Researcher: The surface our nanobody covers on FAM136A from Nannochloropsis gaditana is almost all helix, with leucines and valines set among glutamines.

The target sequence is: MTDPQARLQAAVTTCMDKLDRAYIRKLSKNAYSCMAACHDHSSYTSQDVQQCVGACSTGLQEINALISNELQYFQNRLQRCQQSCEDEVRDTQAKAGGGKPDPSQQAKLQGIYDKCVGKCVDTHLPLVNAMEAKLAGECKKRL

The starting binder is: QVQLQESGGGLVQAGGSLRLSCAASGNILLLLIMGWYRQAPGKEREFVAAIRINGITNYADSVKGRFTISRDNAKNTVYLQMNSLKPEDTAVYYCASGKGDYWGQGTQVTVSS

The two are predicted to dock like this:
Amino acid sequence: MTDPQARLQAAVTTCMDKLDRAYIRKLSKNAYSCMAACHDHSSYTSQDVQQCVGACSTGLQEINALISNELQYFQNRLQRCQQSCEDEVRDTQAKAGGGKPDPSQQAKLQGIYDKCVGKCVDTHLPLVNAMEAKLAGECKKRL
Amino acid sequence: QVQLQESGGGLVQAGGSLRLSCAASGNILLLLIMGWYRQAPGKEREFVAAIRINGITNYADSVKGRFTISRDNAKNTVYLQMNSLKPEDTAVYYCASGKGDYWGQGTQVTVSS
């Protein structure tokens, strides 16, 4: 069985690759076509061409910012979940007297942590689909 | 719990190249976005480049076309290839997870005239 953490990273990678194939490449192609067309105006000054080219990528820039913000938000959720797992281990250790754990106690604490992290992954895997749908909607608005 | 270790900094003449590496260890849930930032003496730390888990990149305008960020997910390592270096690129370069939730110690890059 694949490690739960690796499964989550693979799911996010697949989500981003789907958005790229379905939307981002088309938005990029549209931006390049726009930039190429800027050079067809014999009446444009060099400055006019530069301004034209600069305007062609606004939608693509907005989408890249939105994707980065969603990934950051998702990562912050994962960080909070992992911090709760650290707290659970700390609380368990305190109830046992708070001393330095022997190897048996260390293995027990590691088991608690690993189970908790597994739940973090299980909770967040379904939310990758919601993130994909949200970002797909934002991409469609700009096509 | 993410630990980031940079390497590859040094002294180089203007026009030269350096390749920085950043090895990440610990909780890989926090590696969905990785990046490079830099800080020159007396200045604020500034964004250089970022890379998503799927390899899509973003660059500061000042480095676009000269710097290339990449990652090897199997090794949990992020790279910054720096070409056509200028004295203005002189700074301590930091590897970061996310928007700087975790930072490495930094590696010095010095570009002489």

Modeller: The structures and the direction of every binding change are computed, and none is confirmed by measurement. Numbering runs sequentially along each chain, without an antibody scheme. Edits are always in the binder, and each candidate is compared with the parent, the best design so far.

Researcher: In binder loop CDR1, Leu29 rests against target Gln5, Leu8 and Leu78. In CDR2, Asn54 touches Thr13 and Met16 and hydrogen-bonds to Asp17, while CDR3's Gly98 grazes Gln72 and Gln75. What is the expected affinity change for p.Leu29Phe + p.Asn54Arg + p.Gly98Asp?

Modeller: A predicted decrease. The binder shifts, Arg54 meets target Met16, Ile67 and Asn64, and Phe29 and Asp98 make little contact. Lost leucine packing may matter, but no edit is isolated.

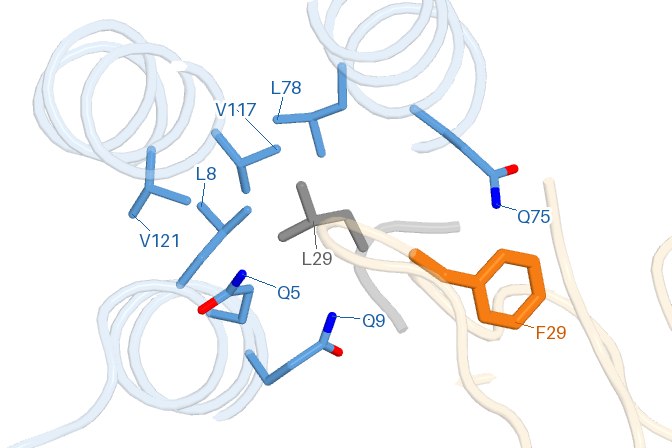
The p.Leu29Phe site, with the old side chain gray, the new one orange, and target residues including Gln5, Leu8 and Leu78 blue. Each close-up shows one of several predicted models, with close polar atoms joined by dashes; a bond that most other predictions lack is treated as absent in the text.

Researcher: Ile28 in CDR1 lies against target Gln5, its backbone bonded to Gln9. Does p.Ile28His push affinity up or down?

Modeller: Up, by prediction, so this becomes the parent. Histidine keeps both contacts, which leaves the gain unexplained locally. Elsewhere, binder Leu29 reaches target Val121, and binder Arg52 and Tyr102 gain hydrogen bonds to Asn64 and Gln79 respectively.

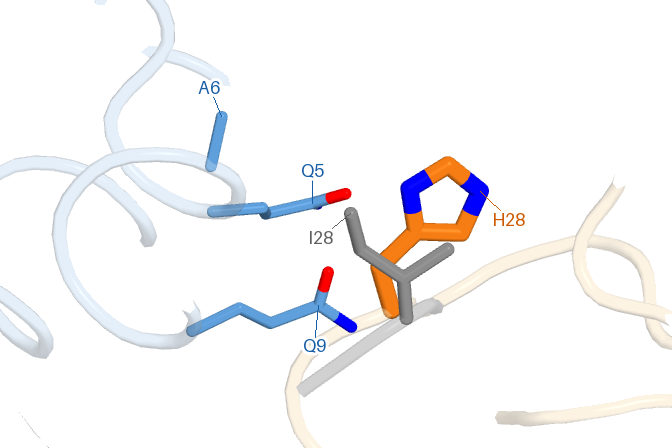
The p.Ile28His site with target Gln5, Ala6 and Gln9.

Researcher: Ser97 in CDR3 hydrogen-bonds to target Gln75. What is the expected binding outcome of p.Ser97Tyr?

Modeller: Greatly diminished binding is predicted. Tyrosine leans on target Gln75 and Gln79 without that bond, and CDR1 loses contacts with Gln5, Leu8 and Gln82. The ring may be too bulky here.

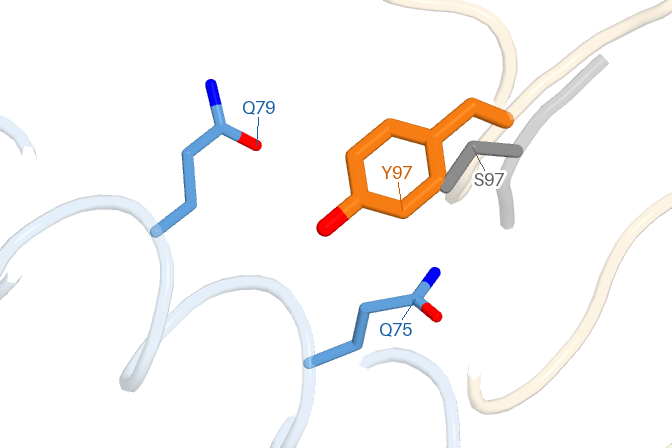
The p.Ser97Tyr site with target Gln75 and Gln79.

Researcher: Arg52 in CDR2 hydrogen-bonds to target Asn64 and touches Ile67 and Leu71, while Tyr102 in CDR3 bonds to Gln79. What change is expected for p.Arg52Thr + p.Tyr102Leu?

Modeller: An increase in predicted affinity, and both edits carry forward. Thr52 fits against target Ser68 and Leu71, while Leu102 has no lasting partner. CDR1 gains Leu78, Asp114 and Val117, though binder Asn27 releases Gln82. A compact residue at 52 may seat the binder better, but the edits' contributions are not separated.

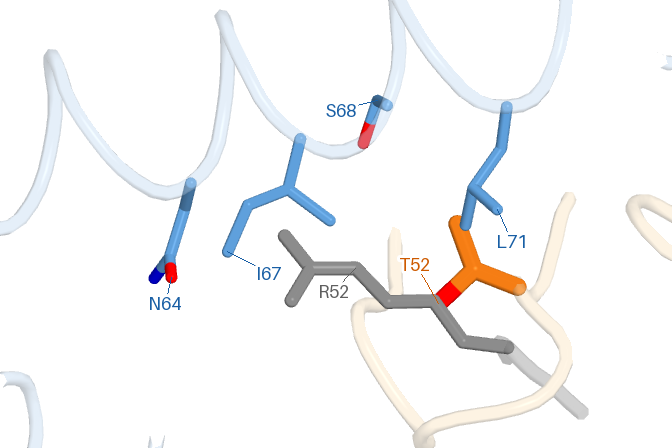
The p.Arg52Thr site with target Asn64, Ile67, Ser68 and Leu71.

Researcher: In CDR2, Asn54 touches target Met16, and Ile56 touches Asn64 and Ile67. I'd welcome your opinion on which way p.Asn54Asp + p.Ile56Val pushes affinity.

Modeller: Down, as modelled. Asp54 keeps target Met16, but the shorter Val56 retains only Asn64. Either the lost hydrophobic contact or the new negative charge could be responsible.

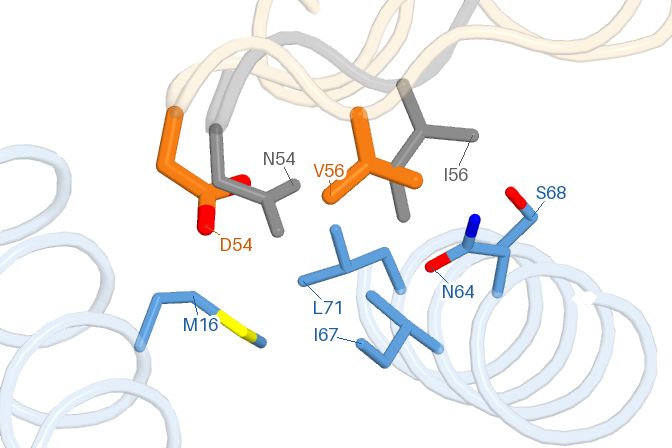
The p.Asn54Asp + p.Ile56Val sites with target Met16, Asn64 and Ile67.

Researcher: In CDR1, Leu30 covers target Gln75, Leu78 and Gln79, and Ile33 meets Leu71 and Gln72, its backbone bonded to Gln75. CDR3's Asp101 bonds to Gln72 and touches Gln79. What outcome is expected of p.Leu30Met + p.Ile33Met + p.Asp101His?

Modeller: Diminished binding is expected. Met33 preserves its contacts, Met30 keeps target Leu78 but trades both glutamines for Gln5, and His101 bonds to Gln79 instead of Gln72. Branched leucine may fit that helix better than flexible methionine, though the other edits cloud this.

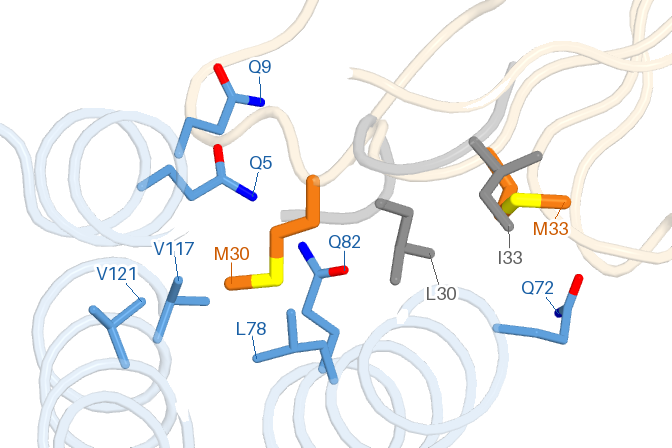
The p.Leu30Met + p.Ile33Met sites with target Gln5, Gln72 and Leu78.

Researcher: Binder Leu29 now sits among target Leu8, Val117 and Val121, and binder Ile33 still meets Leu71, Gln72 and Gln75. How should affinity change with p.Leu29Tyr + p.Ile33Ala?

Modeller: A large decrease is predicted. The binder repositions, with Tyr29 against target Gln79 and Gln82. Ala33 keeps Leu71 and Gln72 but lacks the backbone bond to Gln75. The hydrophobic cluster plausibly cannot house a large ring with a polar tip, and alanine may add to the cost.

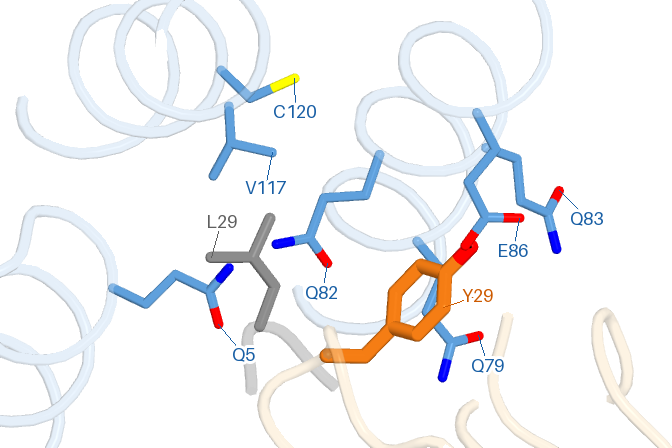
The p.Leu29Tyr site with target Gln79, Gln82 and Val117.

Researcher: Binder Leu29 and Leu30 hold that cluster and the target's Leu78 region. Binder Leu31 touches Gln5, its backbone bonded to Gln75. Does p.Leu29Asn + p.Leu30Lys + p.Leu31Arg move affinity up or down?

Modeller: Far down, in the prediction. No reliable arrangement of the complex emerges, so new contacts cannot be described. Polar and charged replacements probably strip the loop of the oily surface it buries against the target.

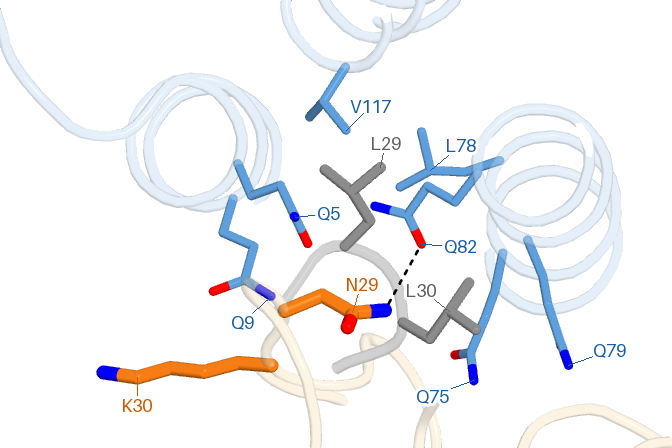
The p.Leu29Asn + p.Leu30Lys sites with target Gln75, Leu78 and Val117.

Researcher: Binder Thr52 contacts target Ser68 and Leu71. What binding outcome do you expect from p.Thr52Gln?

Modeller: Much weaker predicted binding. Gln52 keeps only target Leu71, binder Ile56 loses Asn64 and Ile67, and binder Asp101 stops packing against Gln79. A longer side chain seems to unsettle CDR2, consistent with the earlier gain when arginine was replaced.

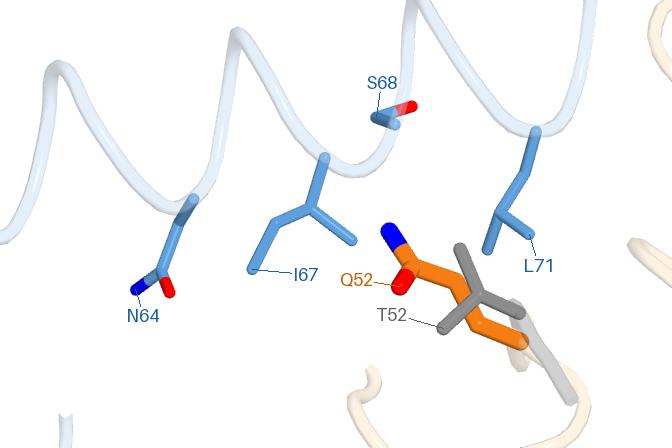
The p.Thr52Gln site with target Asn64, Ile67, Ser68 and Leu71.

Researcher: With binder Leu29 against target Leu8, Val117 and Val121, what is the expected affinity change for p.Leu29Val?

Modeller: A computed decrease. Valine loses all three and makes a backbone hydrogen bond to target Gln5. It is hydrophobic but one carbon shorter, so reach appears to matter too.

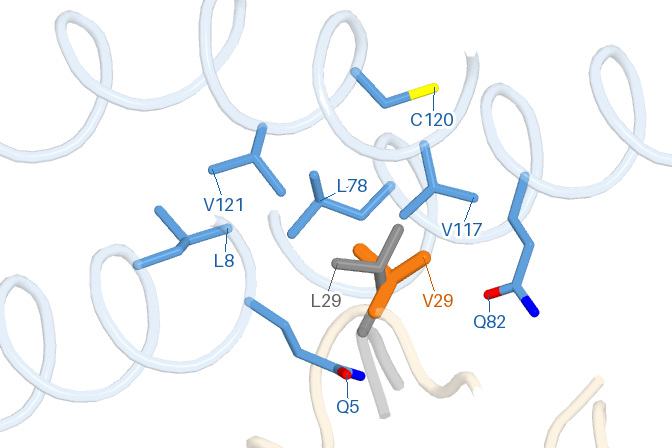
The p.Leu29Val site with target Gln5, Leu8, Val117 and Val121.

Researcher: Binder His28 rests on target Gln5, while binder Leu29 occupies its cluster. Which way does p.His28Ile + p.Leu29Val push affinity?

Modeller: Down, by prediction. Ile28 keeps target Gln5, while Val29 misses the cluster and only brushes Gln5. Since valine alone also fares worse, it is the likelier cause.

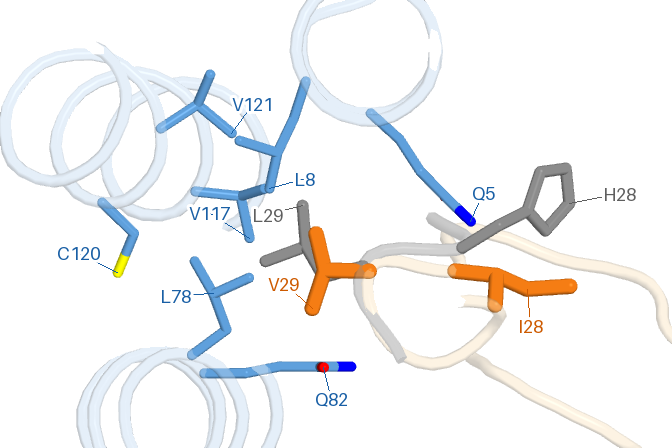
The p.His28Ile + p.Leu29Val sites with target Gln5, Leu8, Val117 and Val121.

Researcher: And the expected outcome of p.His28Ile alone, replacing the histidine on target Gln5?

Modeller: Essentially unchanged predicted binding, so the parent keeps histidine. Ile28 just skims target Gln5 and Gln82. Histidine's earlier advantage apparently depends on the surrounding design.

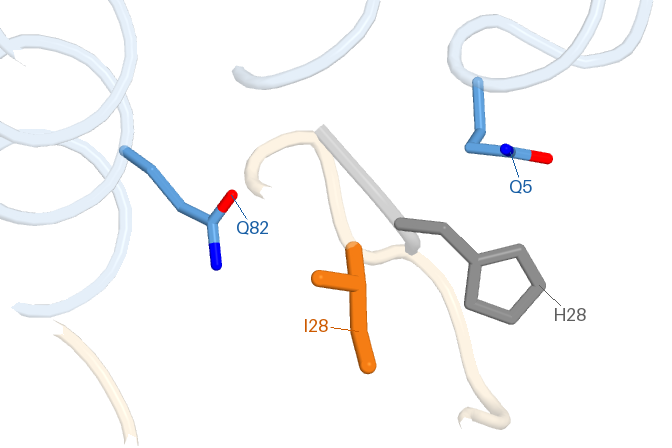
The p.His28Ile site with target Gln5 and Gln82.

Researcher: Binder Leu31 contacts target Gln5 and Gln75, binder Asp101 contacts Gln72 and Gln79, and binder Leu102 has no stable partner. What change is expected for p.Leu31Phe + p.Asp101Gly + p.Leu102Tyr?

Modeller: An increase in modelled affinity, making this the parent. Phe31 spreads over target Gln5, Leu8 and Gln9, keeping its backbone bond to Gln75. Gly101 disengages, while the restored Tyr102 lies against Gln79 and Glu86 and hydrogen-bonds to the latter. Both rings may cover more of the helices, but no single edit can take the credit.

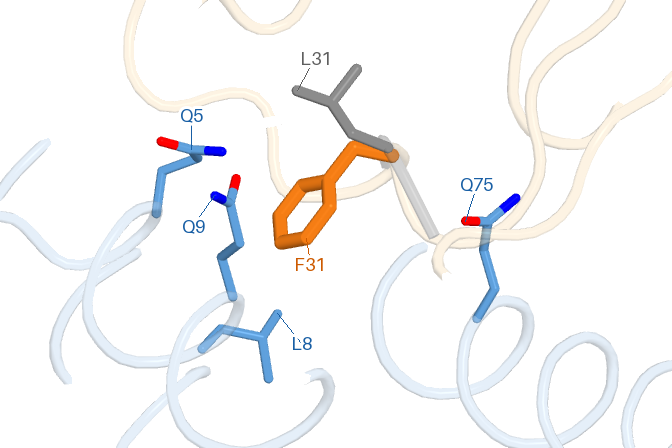
The p.Leu31Phe site with target Gln5, Leu8, Gln9 and Gln75.

Researcher: Asn27 in CDR1 now touches target Pro4 and hydrogen-bonds with Gln5, Tyr113 and Asp114. Binder Phe31 has the contacts you describe, and binder Ile56 meets Asn64 and Ile67. Does p.Asn27Leu + p.Phe31Lys + p.Ile56Leu raise or lower affinity?

Modeller: It sharply lowers predicted affinity. Leu27 finds no steady partner and Lys31 only grazes target Gln9 and Gln75, while Leu56 keeps both contacts. Losing the amide's hydrogen bonds, the ring's packing, or both is the likely cause.

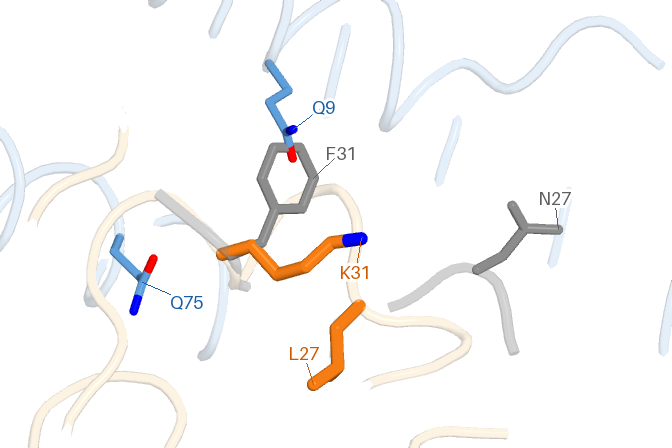
The p.Asn27Leu + p.Phe31Lys sites, with the old binder overlaid on the new pose, beside target Gln9 and Gln75.

Researcher: Binder Leu30 covers target Gln75, Leu78 and Gln79, binder Asn54 touches Met16, and binder Tyr102 holds Gln79 and Glu86. What is the expected outcome of p.Leu30Val + p.Asn54Arg + p.Tyr102Asp?

Modeller: Greatly diminished binding, as computed. Val30 keeps target Leu78 but turns to Leu8 and Gln9, and binder Leu29 loses Leu8. Asp102 scarcely reaches Gln79 and may be repelled by Glu86. Arg54 touches target Met16, Ile24 and Ile67 and forms a salt bridge with Asp20, yet that does not rescue the candidate.

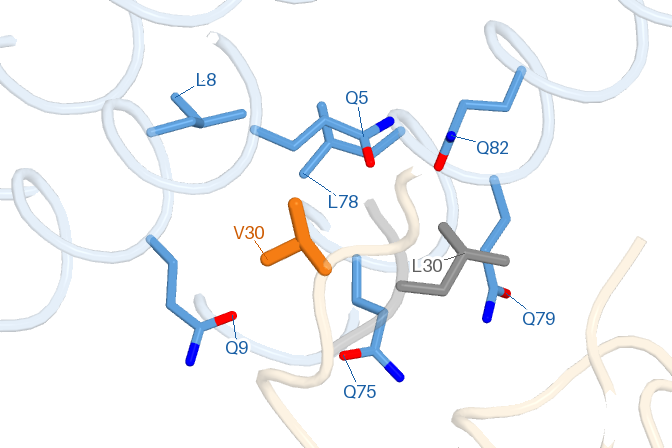
The p.Leu30Val site with target Leu8, Gln9, Gln75, Leu78 and Gln79.

Researcher: Which design is best overall?

Modeller: The one carrying p.Ile28His + p.Leu31Phe + p.Arg52Thr + p.Asp101Gly. It is predicted to bind far better than the start, with a confidently modelled interface.

Its sequence is: QVQLQESGGGLVQAGGSLRLSCAASGNHLLFLIMGWYRQAPGKEREFVAAITINGITNYADSVKGRFTISRDNAKNTVYLQMNSLKPEDTAVYYCASGKGGYWGQGTQVTVSS

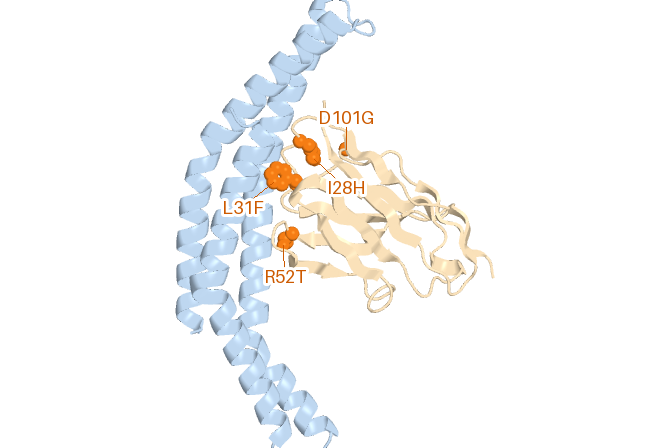
The whole final complex, with the target pale blue, the binder pale orange, and side chains that differ from the start as orange spheres.

Researcher: What does this target want from a binder?

Modeller: The predictions favor a hydrophobic CDR1, most clearly leucine at 29 reaching target Leu8, Val117 and Val121. Binder residues 30 to 33 cover the neighbouring helical surface, with backbone hydrogen bonds converging on target Gln75. Single edits also favor small polar side chains at two binder positions: threonine over glutamine at 52, and serine over tyrosine at 97. Position 28 accepts histidine or isoleucine.

Combined edits give less certain support to binder Asn27 for hydrogen bonding, Leu30 and Ile56 for aliphatic packing, and aromatic rings at 31 and 102. The predictions disfavor shortening Leu29, and candidates with a ring at 29 or a charge at 30, 31, 54 or 102 all fare worse, though always alongside other edits.